The target is a GreA/GreB family elongation factor from Verrucomicrobiaceae, possibly a single domain of it. The binder, a nanobody of 118 residues, meets a largely helical surface bordered by strands.

Target sequence: MNSPLLSEADLARLESIHDLTSPPPQPSHEQRLALAGYLAFAAATDDPSSLDLRVGFGDEVILLSPSDATDDFRLRIVMPHEADPAEGRISVLAPVSLAVLGHEKGRVVSWQANGAMRQMRIAEVRKQREASLAPLSS

Starting nanobody: QVQLQESGGGLVQAGGSLRLSCAASGTIDSIDATGWYRQAPGKERELVAGIASNGRTFYADSVKSRFTISRDNAKNTVYLQMNSLKPEDTAVYYCAAVLQVSGPIFYWGQGTQVTVSS

This is the structural model for those sequences.
């Protein structure tokens, strides 16, 4: 199955970005069309067991090069206003995020960056845990 | 493996109309969205209108109510109907297609000039 599969909550997050009702930054002109294409292609489910091996918002994802297992890329896909690339939090609007979101562990994904095609395999998907907030101090 | 061919540009007086066409060929079943962009000299290329494969349309605020995007699936052609044209609409207009299967990947047409005289 080539179509990405999302939770209904993740679909709603993407819809809010496309409709320009989410917090800034708003999508660039190219990002908005790419998101529209993604939304036309993606499916959603209310069955959480269907998503155990699929990349969702907030999950830790490890990508590996098919030709060099020491070449990895680690990310969590987040809303655009939550992006912090230094901490590995990558906006859903980035090309790598749209290539990965909703796809299964083991899938080889491709995306275009700086005029070149990148290709990697989804090696790990570590599902987000809701209670990961650090305890408040003082 | 998608080729896009624009047509319908030209010179028109303010208040006039033009219809741009974007004919797609190649692996067109994989196109998930098609958009019209424009670029005026010295400005960034901006999205004017888009249509997704599920029929959803959207527009830049600057062209809402004046421009209409549509698709003829039998001809694999996306149209941009431009009414009430203004000199500010003068630009090279580009068609773009987005493919999600290997994506997102953009394919671009070569562009067509629209010039709106006052």
């Amino acid at each position: 199955m080539n179509s990405p599969l999302l939770s209904e909550a993740d679909l709603a997050r993407l819809e809010s970005i496309h409709d320009l009702t989410s917090p800034p930054p708003q999508p660039s002109h190219e990002q908005r069309l790419a998101l529209a294409g993604y939304l036309a292609f993606a499916a959603a489910t209310d069955d959480p067991s269907s998503l155990d091996l699929r990349v969702g918002f907030g999950d830790e994802v490890i990508l590996l090069s098919p030709s060099d297992a020491t070449d990895d890329f680690r990310l969590r896909i987040v809303m655009p206003h939550e992006a912090d690339p230094a901490e590995g939090r990558i906006s859903v609007l980035a090309p790598v995020s749209l290539a990965v979101l909703g796809h299964e562990k083991g899938r080889v994904v491709s995306w275009q960056a700086n005029g070149a095609m990148r290709q990697m395999r989804i090696a790990e998907v570590r599902k987000q845990r809701e209670a990961s907030l650090a305890p408040l101090s003082s | 493996q998608v080729q896009l061919q624009e047509s319908g540009g030209g010179l028109v007086q303010a208040g006039g109309s033009l219809r741009l066409s974007c004919a797609a060929s190649g692996t067109i079943d994989s196109i998930d969205a098609t958009g019209w962009y424009r670029q005026a000299p010295g400005k960034e290329r901006e999205l004017v209108a888009g249509i997704a494969s599920n029929g959803r349309t959207f527009y830049a605020d600057s062209v809402k109510s004046r421009f209409t995007i549509s698709r003829d699936n039998a001809k694999n052609t996306v149209y941009l109907q431009m009414n009430s044209l203004k000199p500010e609409d003068t630009a090279v207009y580009y068609c773009a297609a987005v493919l999600q299967v290997s994506g997102p990947i953009f394919y671009w047409g070569q562009g067509t000039q629209v010039t709106v005289s006052s």

Numbering runs sequentially along each chain and follows no antibody scheme. All structures and binding effects here are computed, not measured.

In the starting model, the nanobody's CDRs and framework cover the target's helical stretch from His29 to Phe41, while CDR2 also reaches the target's Glu15, His18 and Asp19. Every replacement is in the binder.

## Design 1

The modeled complex suggests that Y59W/G103Q greatly loosens binding versus the starting design. Binder Tyr59 in CDR2 only grazes target Arg32, and Gly103 in CDR3 brushes target Ala99 and Ser110. The variant has no reliable pose. Glutamine may crowd the loop or restrict its backbone, but the tryptophan could also be responsible.

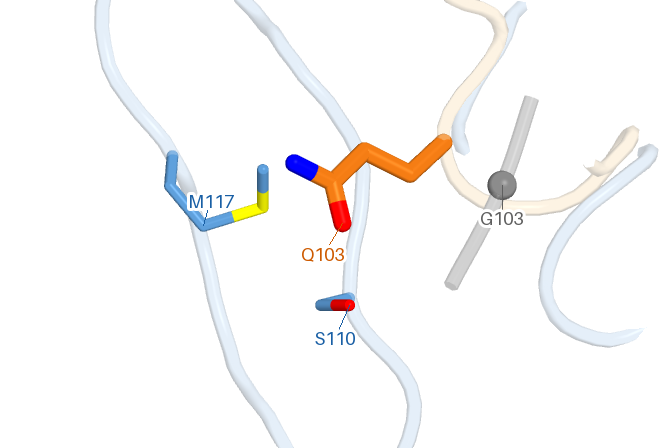
G103Q near target Ser110 and Met117, with the old side chain gray, the new one orange and target residues blue. Only one of the repeated predictions is pictured each time, with dashes for its possible hydrogen bonds; the discussion ignores those that don't recur across predictions.

## Design 2

Predicted engagement of the target by the T34N/V98I variant wanes. Binder position 34 in CDR1 skims target Leu33 with either side chain. In CDR3, Val98 rests on target Leu33 and Ala34, whereas isoleucine keeps only Leu33. Binder Gln100, Pro104 and Trp108 also lose contacts, so the larger side chain may shift the loop.

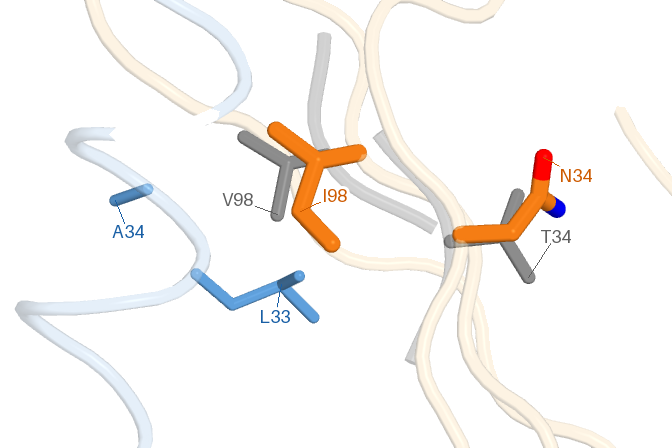
V98I and T34N with target Leu33 and Ala34.

## Design 3

With V98L/P104W, the modeled association seems to deteriorate sharply. Both CDR3 residues originally fit against nonpolar surface: Val98 on target Leu33 and Ala34, and Pro104 on target Ala34, Pro95 and Leu98. No dependable pose emerges, perhaps because the added bulk overfills this space and the loop loses proline's rigidity.

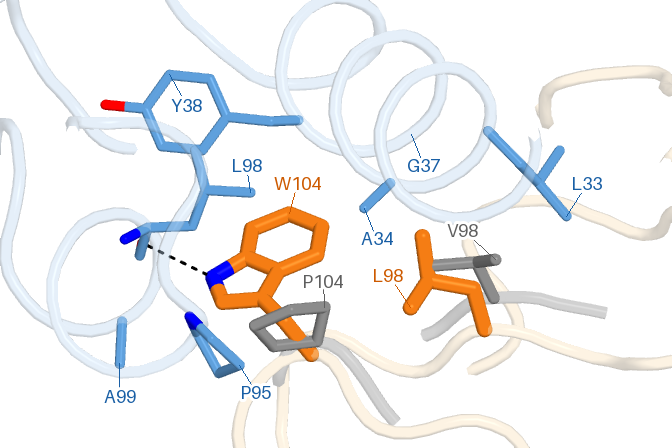
P104W and V98L among target Leu33, Ala34, Pro95 and Leu98.

## Design 4

For mutant G35R/F106H, predicted binding is greatly diminished. Binder Gly35 in CDR1 lies at the edge of target Leu33, and Phe106 in CDR3 covers target Glu30, Leu33 and Ala34. The variant cannot be placed with confidence. A long, charged arginine and a polar histidine both seem ill suited to the surroundings of a leucine.

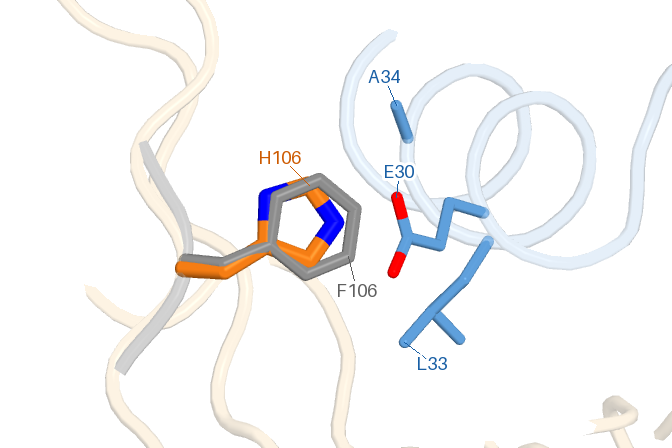
F106H, overlaid on the earlier pose, with target Glu30, Leu33 and Ala34.

## Design 5

The I28T/R56M variant is likely to bind the target more avidly than the running best, which it replaces. Binder Arg56 in CDR2 forms salt bridges with target Glu15 and Asp19 and a hydrogen bond with His18. Methionine trades these for packing on His18 and Ala36. Binder Ser102 gains a hydrogen bond to the backbone of target Ser110. Position 28 in CDR1 makes no lasting contact either way, and neither replacement can be credited alone.

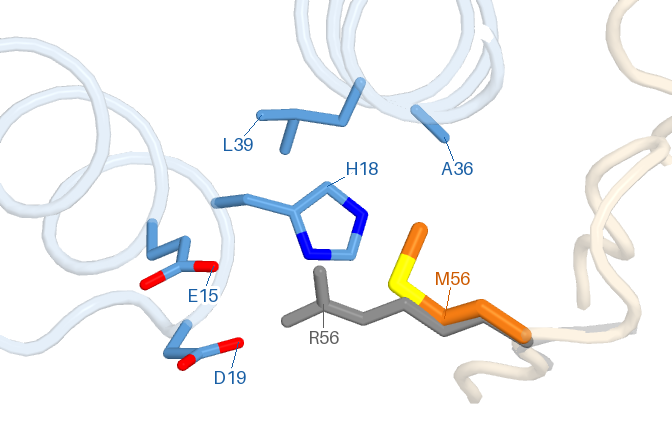
R56M with target Glu15, His18, Asp19 and Ala36.

## Design 6

The modeled complex suggests that N54L/A96F loosens binding considerably. Binder Asn54 in CDR2 sits against target Ala40, while Ala96 at the base of CDR3 scarcely reaches target Leu33. The variant's pose is uncertain. A phenyl ring may not fit where a methyl group did, although the leucine's share is unknown.

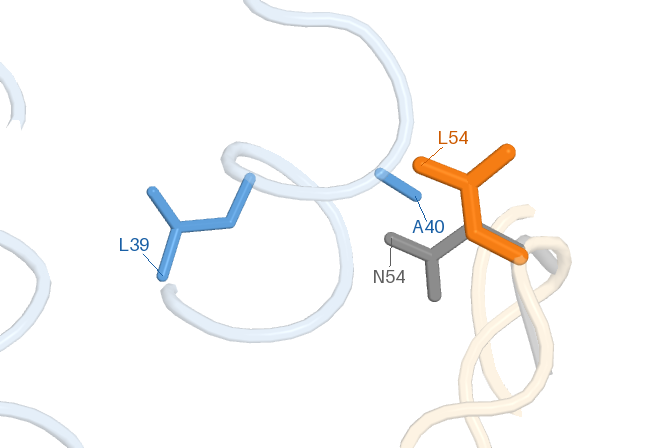
N54L, overlaid on the earlier pose, beside target Leu39 and Ala40.

## Design 7

Engagement of the target by the Q100M variant is predicted to intensify, and it becomes the running best. Binder Gln100 in CDR3 leans on target Tyr38 and hydrogen-bonds to the backbone of target Leu98. Methionine gives up that bond but lies across Gly37, Tyr38 and Phe41. This lone replacement suggests that a flexible, nonpolar chain suits the aromatic patch better than an amide, even though binder Ser102 loses its hold on target Ser110.

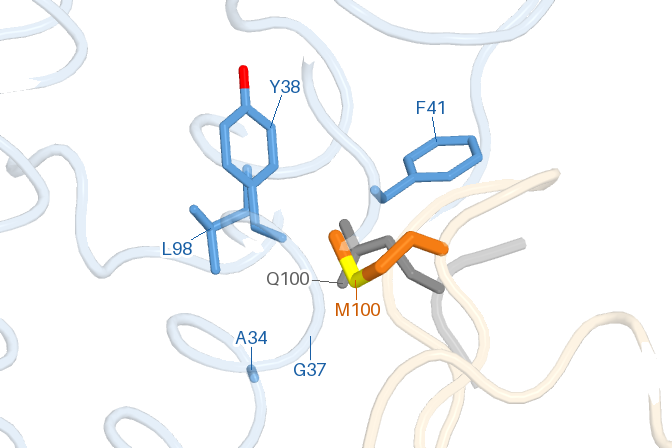
Q100M with target Gly37, Tyr38, Phe41 and Leu98.

## Design 8

With V98L/L99Y, the predicted association seems to deteriorate. In CDR3, leucine at 98 reaches target Ala34 and Gly37 but leaves Leu33, and position 99 stays clear of the target before and after. Framework Leu47 loses its backbone hydrogen bond to target His29. Every enlargement of Val98 has accompanied a predicted loss, suggesting a snug fit, though none is isolated.

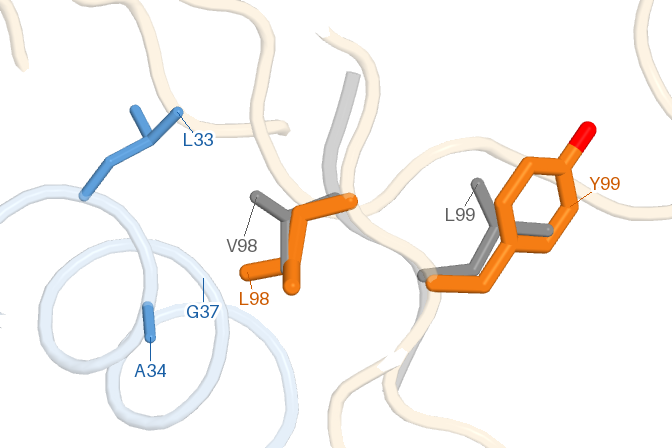
V98L and L99Y with target Leu33, Ala34 and Gly37.

## Design 9

For mutant D32A/M56R, computed binding is enhanced, and both replacements carry forward. Arg56 returns to CDR2, leaving target Ala36 and restoring the salt bridges with target Glu15 and Asp19. In CDR1, Ala32 touches target Gly37 and Phe41 as aspartate did, plausibly without the cost of burying a charge. Binder Ser102 regains target Ser110. Since improvements accompany both removing and restoring Arg56, the partner replacements may matter more.

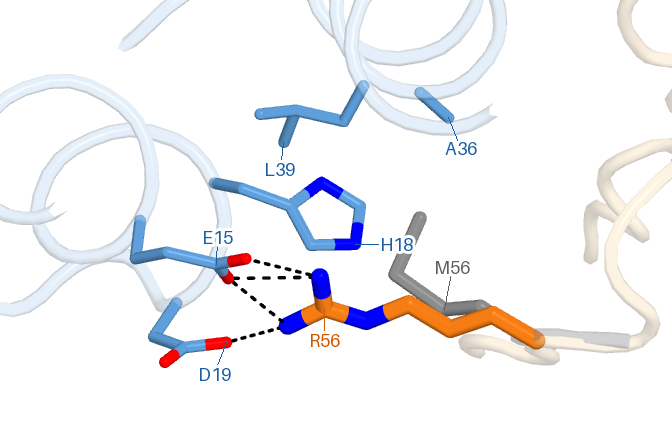
M56R with target Glu15, His18, Asp19 and Ala36.

## Design 10

The M100E/P104Y variant is likely to bind far less avidly than the running best. In CDR3, glutamate at 100 keeps only target Phe41, losing Gly37 and Tyr38. Tyrosine at 104 meets target Tyr38 and Leu98 but abandons Ala34 and Pro95. Charge on the aromatic patch and bulk in the proline's niche could each be costly.

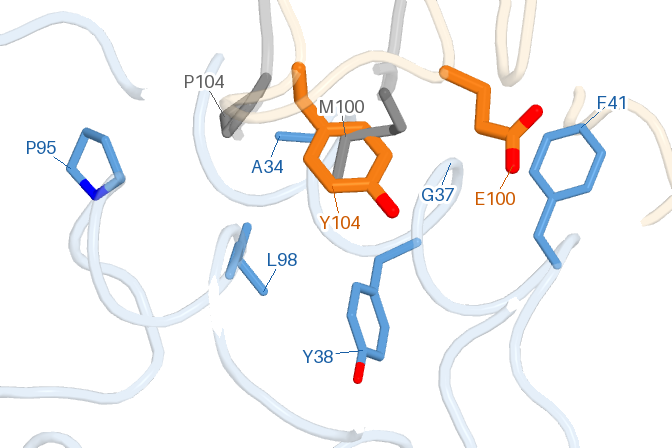
P104Y and M100E with target Ala34, Tyr38, Phe41, Pro95 and Leu98.

## Design 11

The modeled complex suggests that A52N/R56H leaves binding essentially unchanged, so the running best stays. In CDR2, Asn52 keeps alanine's contact with target Ala36, adding a hydrogen bond to its backbone and packing on Ala40. His56 hydrogen-bonds to target His18 but forfeits both salt bridges, and binder Arg45 loses its bridge to target Glu30. Gains and losses may cancel.

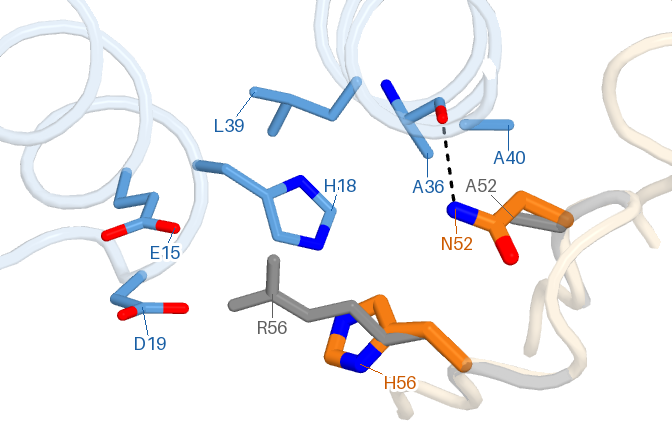
R56H and A52N with target Glu15, His18, Asp19, Ala36 and Ala40.

## Design 12

Predicted engagement by the N54E/S102D variant persists about unchanged, and it is not kept. Glu54 in CDR2 rests on target Ala40 as asparagine did. Asp102 in CDR3 retains serine's contacts with target Val109 and Ser110, adding Ala99 and a salt bridge to Arg107. Binder Arg56 meanwhile loses target Asp19, which may offset the new charge pair.

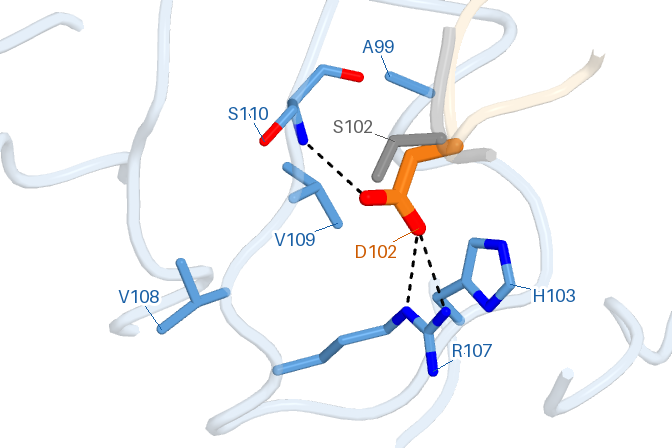
S102D with target Ala99, Arg107, Val109 and Ser110.

## Design 13

With F58Y/M100W, the modeled association seems to weaken. Binder Phe58 in CDR2 nestles among target His18, Arg32, Leu33 and Ala36, while tyrosine keeps only a hydrogen bond to Arg32. Trp100 in CDR3 holds methionine's contacts and adds target Leu98. Framework Arg45 and Leu47 lose target Glu30 and Arg32 respectively, so the larger rings may unseat the binder.

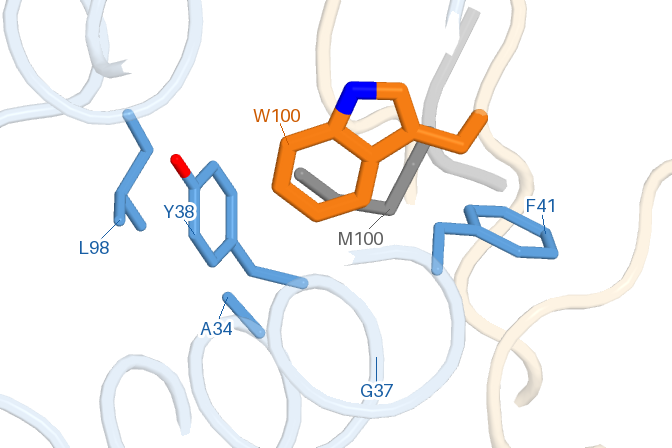
M100W with target Gly37, Tyr38, Phe41 and Leu98.

## Design 14

For mutant S53N, predicted binding is preserved, and the running best stands. Binder Ser53 in CDR2 hardly reaches target Ala40 and Phe41. Asparagine settles against Phe41, but binder Met100 loses that ring, apparently exchanging one contact for another.

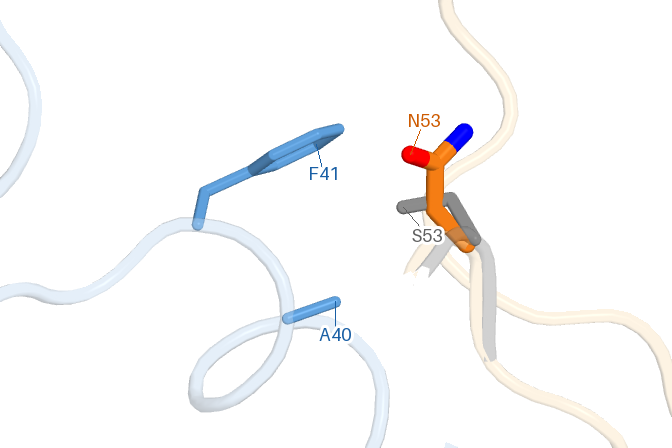
S53N beside target Ala40 and Phe41.

## Design 15

The F58Y/S102T variant is likely to bind about as well as the running best, and is set aside. Tyr58 in CDR2 has none of phenylalanine's packing, and the same framework contacts disappear as in design 13. Thr102 in CDR3 stays on target Val109 and hydrogen-bonds to Ser110, including backbone to backbone. Either threonine compensates for the tyrosine, or Trp100 accounts for much of the earlier decline.

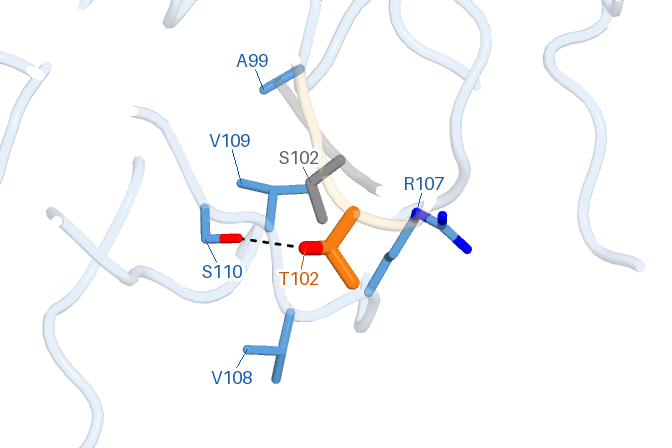
S102T with target Arg107, Val109 and Ser110.

## Design 16

The modeled complex suggests that Y59G/I105D makes little difference to binding, and neither is kept. Position 59 in CDR2 still just brushes target Arg32, while position 105 in CDR3 swaps a glancing contact with target Met117 for one with Gln112. Such peripheral positions probably contribute little.

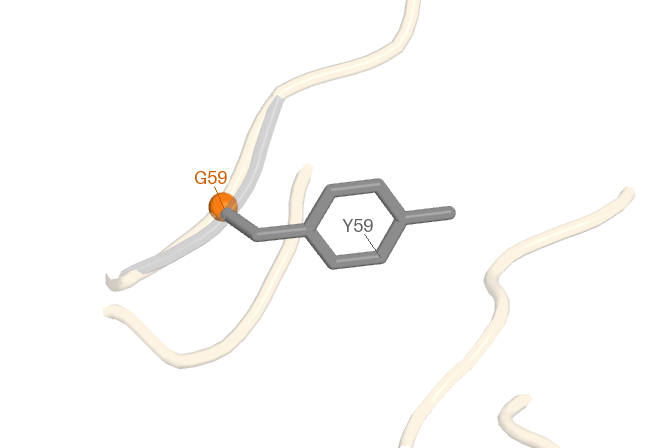
Y59G, with no target residue close enough to be drawn.

## What the target wants

The overall best is design 9, carrying I28T/D32A/Q100M relative to the start. It has a confidently modeled interface and is predicted to bind far better than the starting nanobody.

Final sequence: QVQLQESGGGLVQAGGSLRLSCAASGTTDSIAATGWYRQAPGKERELVAGIASNGRTFYADSVKSRFTISRDNAKNTVYLQMNSLKPEDTAVYYCAAVLMVSGPIFYWGQGTQVTVSS

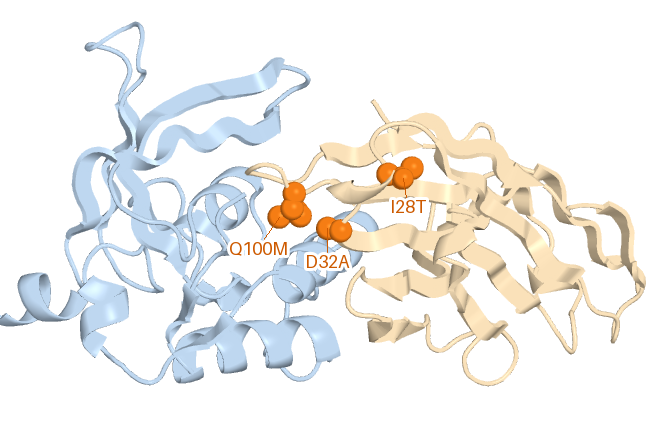
The final complex, with the target pale blue, the binder pale orange and side chains differing from the start as orange spheres.

The predictions favor close nonpolar packing along the target's helical face. Binder Phe58, Val98 and Phe106 surround target Leu33, and compact Pro104 fits among target Ala34, Pro95 and Leu98. The clearest preference is for methionine over glutamine at binder position 100, against target Tyr38 and Phe41, with a small, uncharged Ala32 nearby.

Polar contacts line the edges. Framework Tyr37 and Leu47 hydrogen-bond to target His29, and Arg45 pairs with target Glu30. Binder residues 101 to 103 hydrogen-bond along the target strand at Arg107 and Ser110, with serine, threonine or aspartate tolerated at 102. Binder Arg56 complements target Glu15 and Asp19 but appears replaceable.

The predictions disfavor enlarging binder Gly35, Ala96, Val98, Gly103 or Pro104, placing glutamate or tryptophan at 100, and putting histidine at 106. These cautions all come from paired replacements, so the blame for any one remains an inference.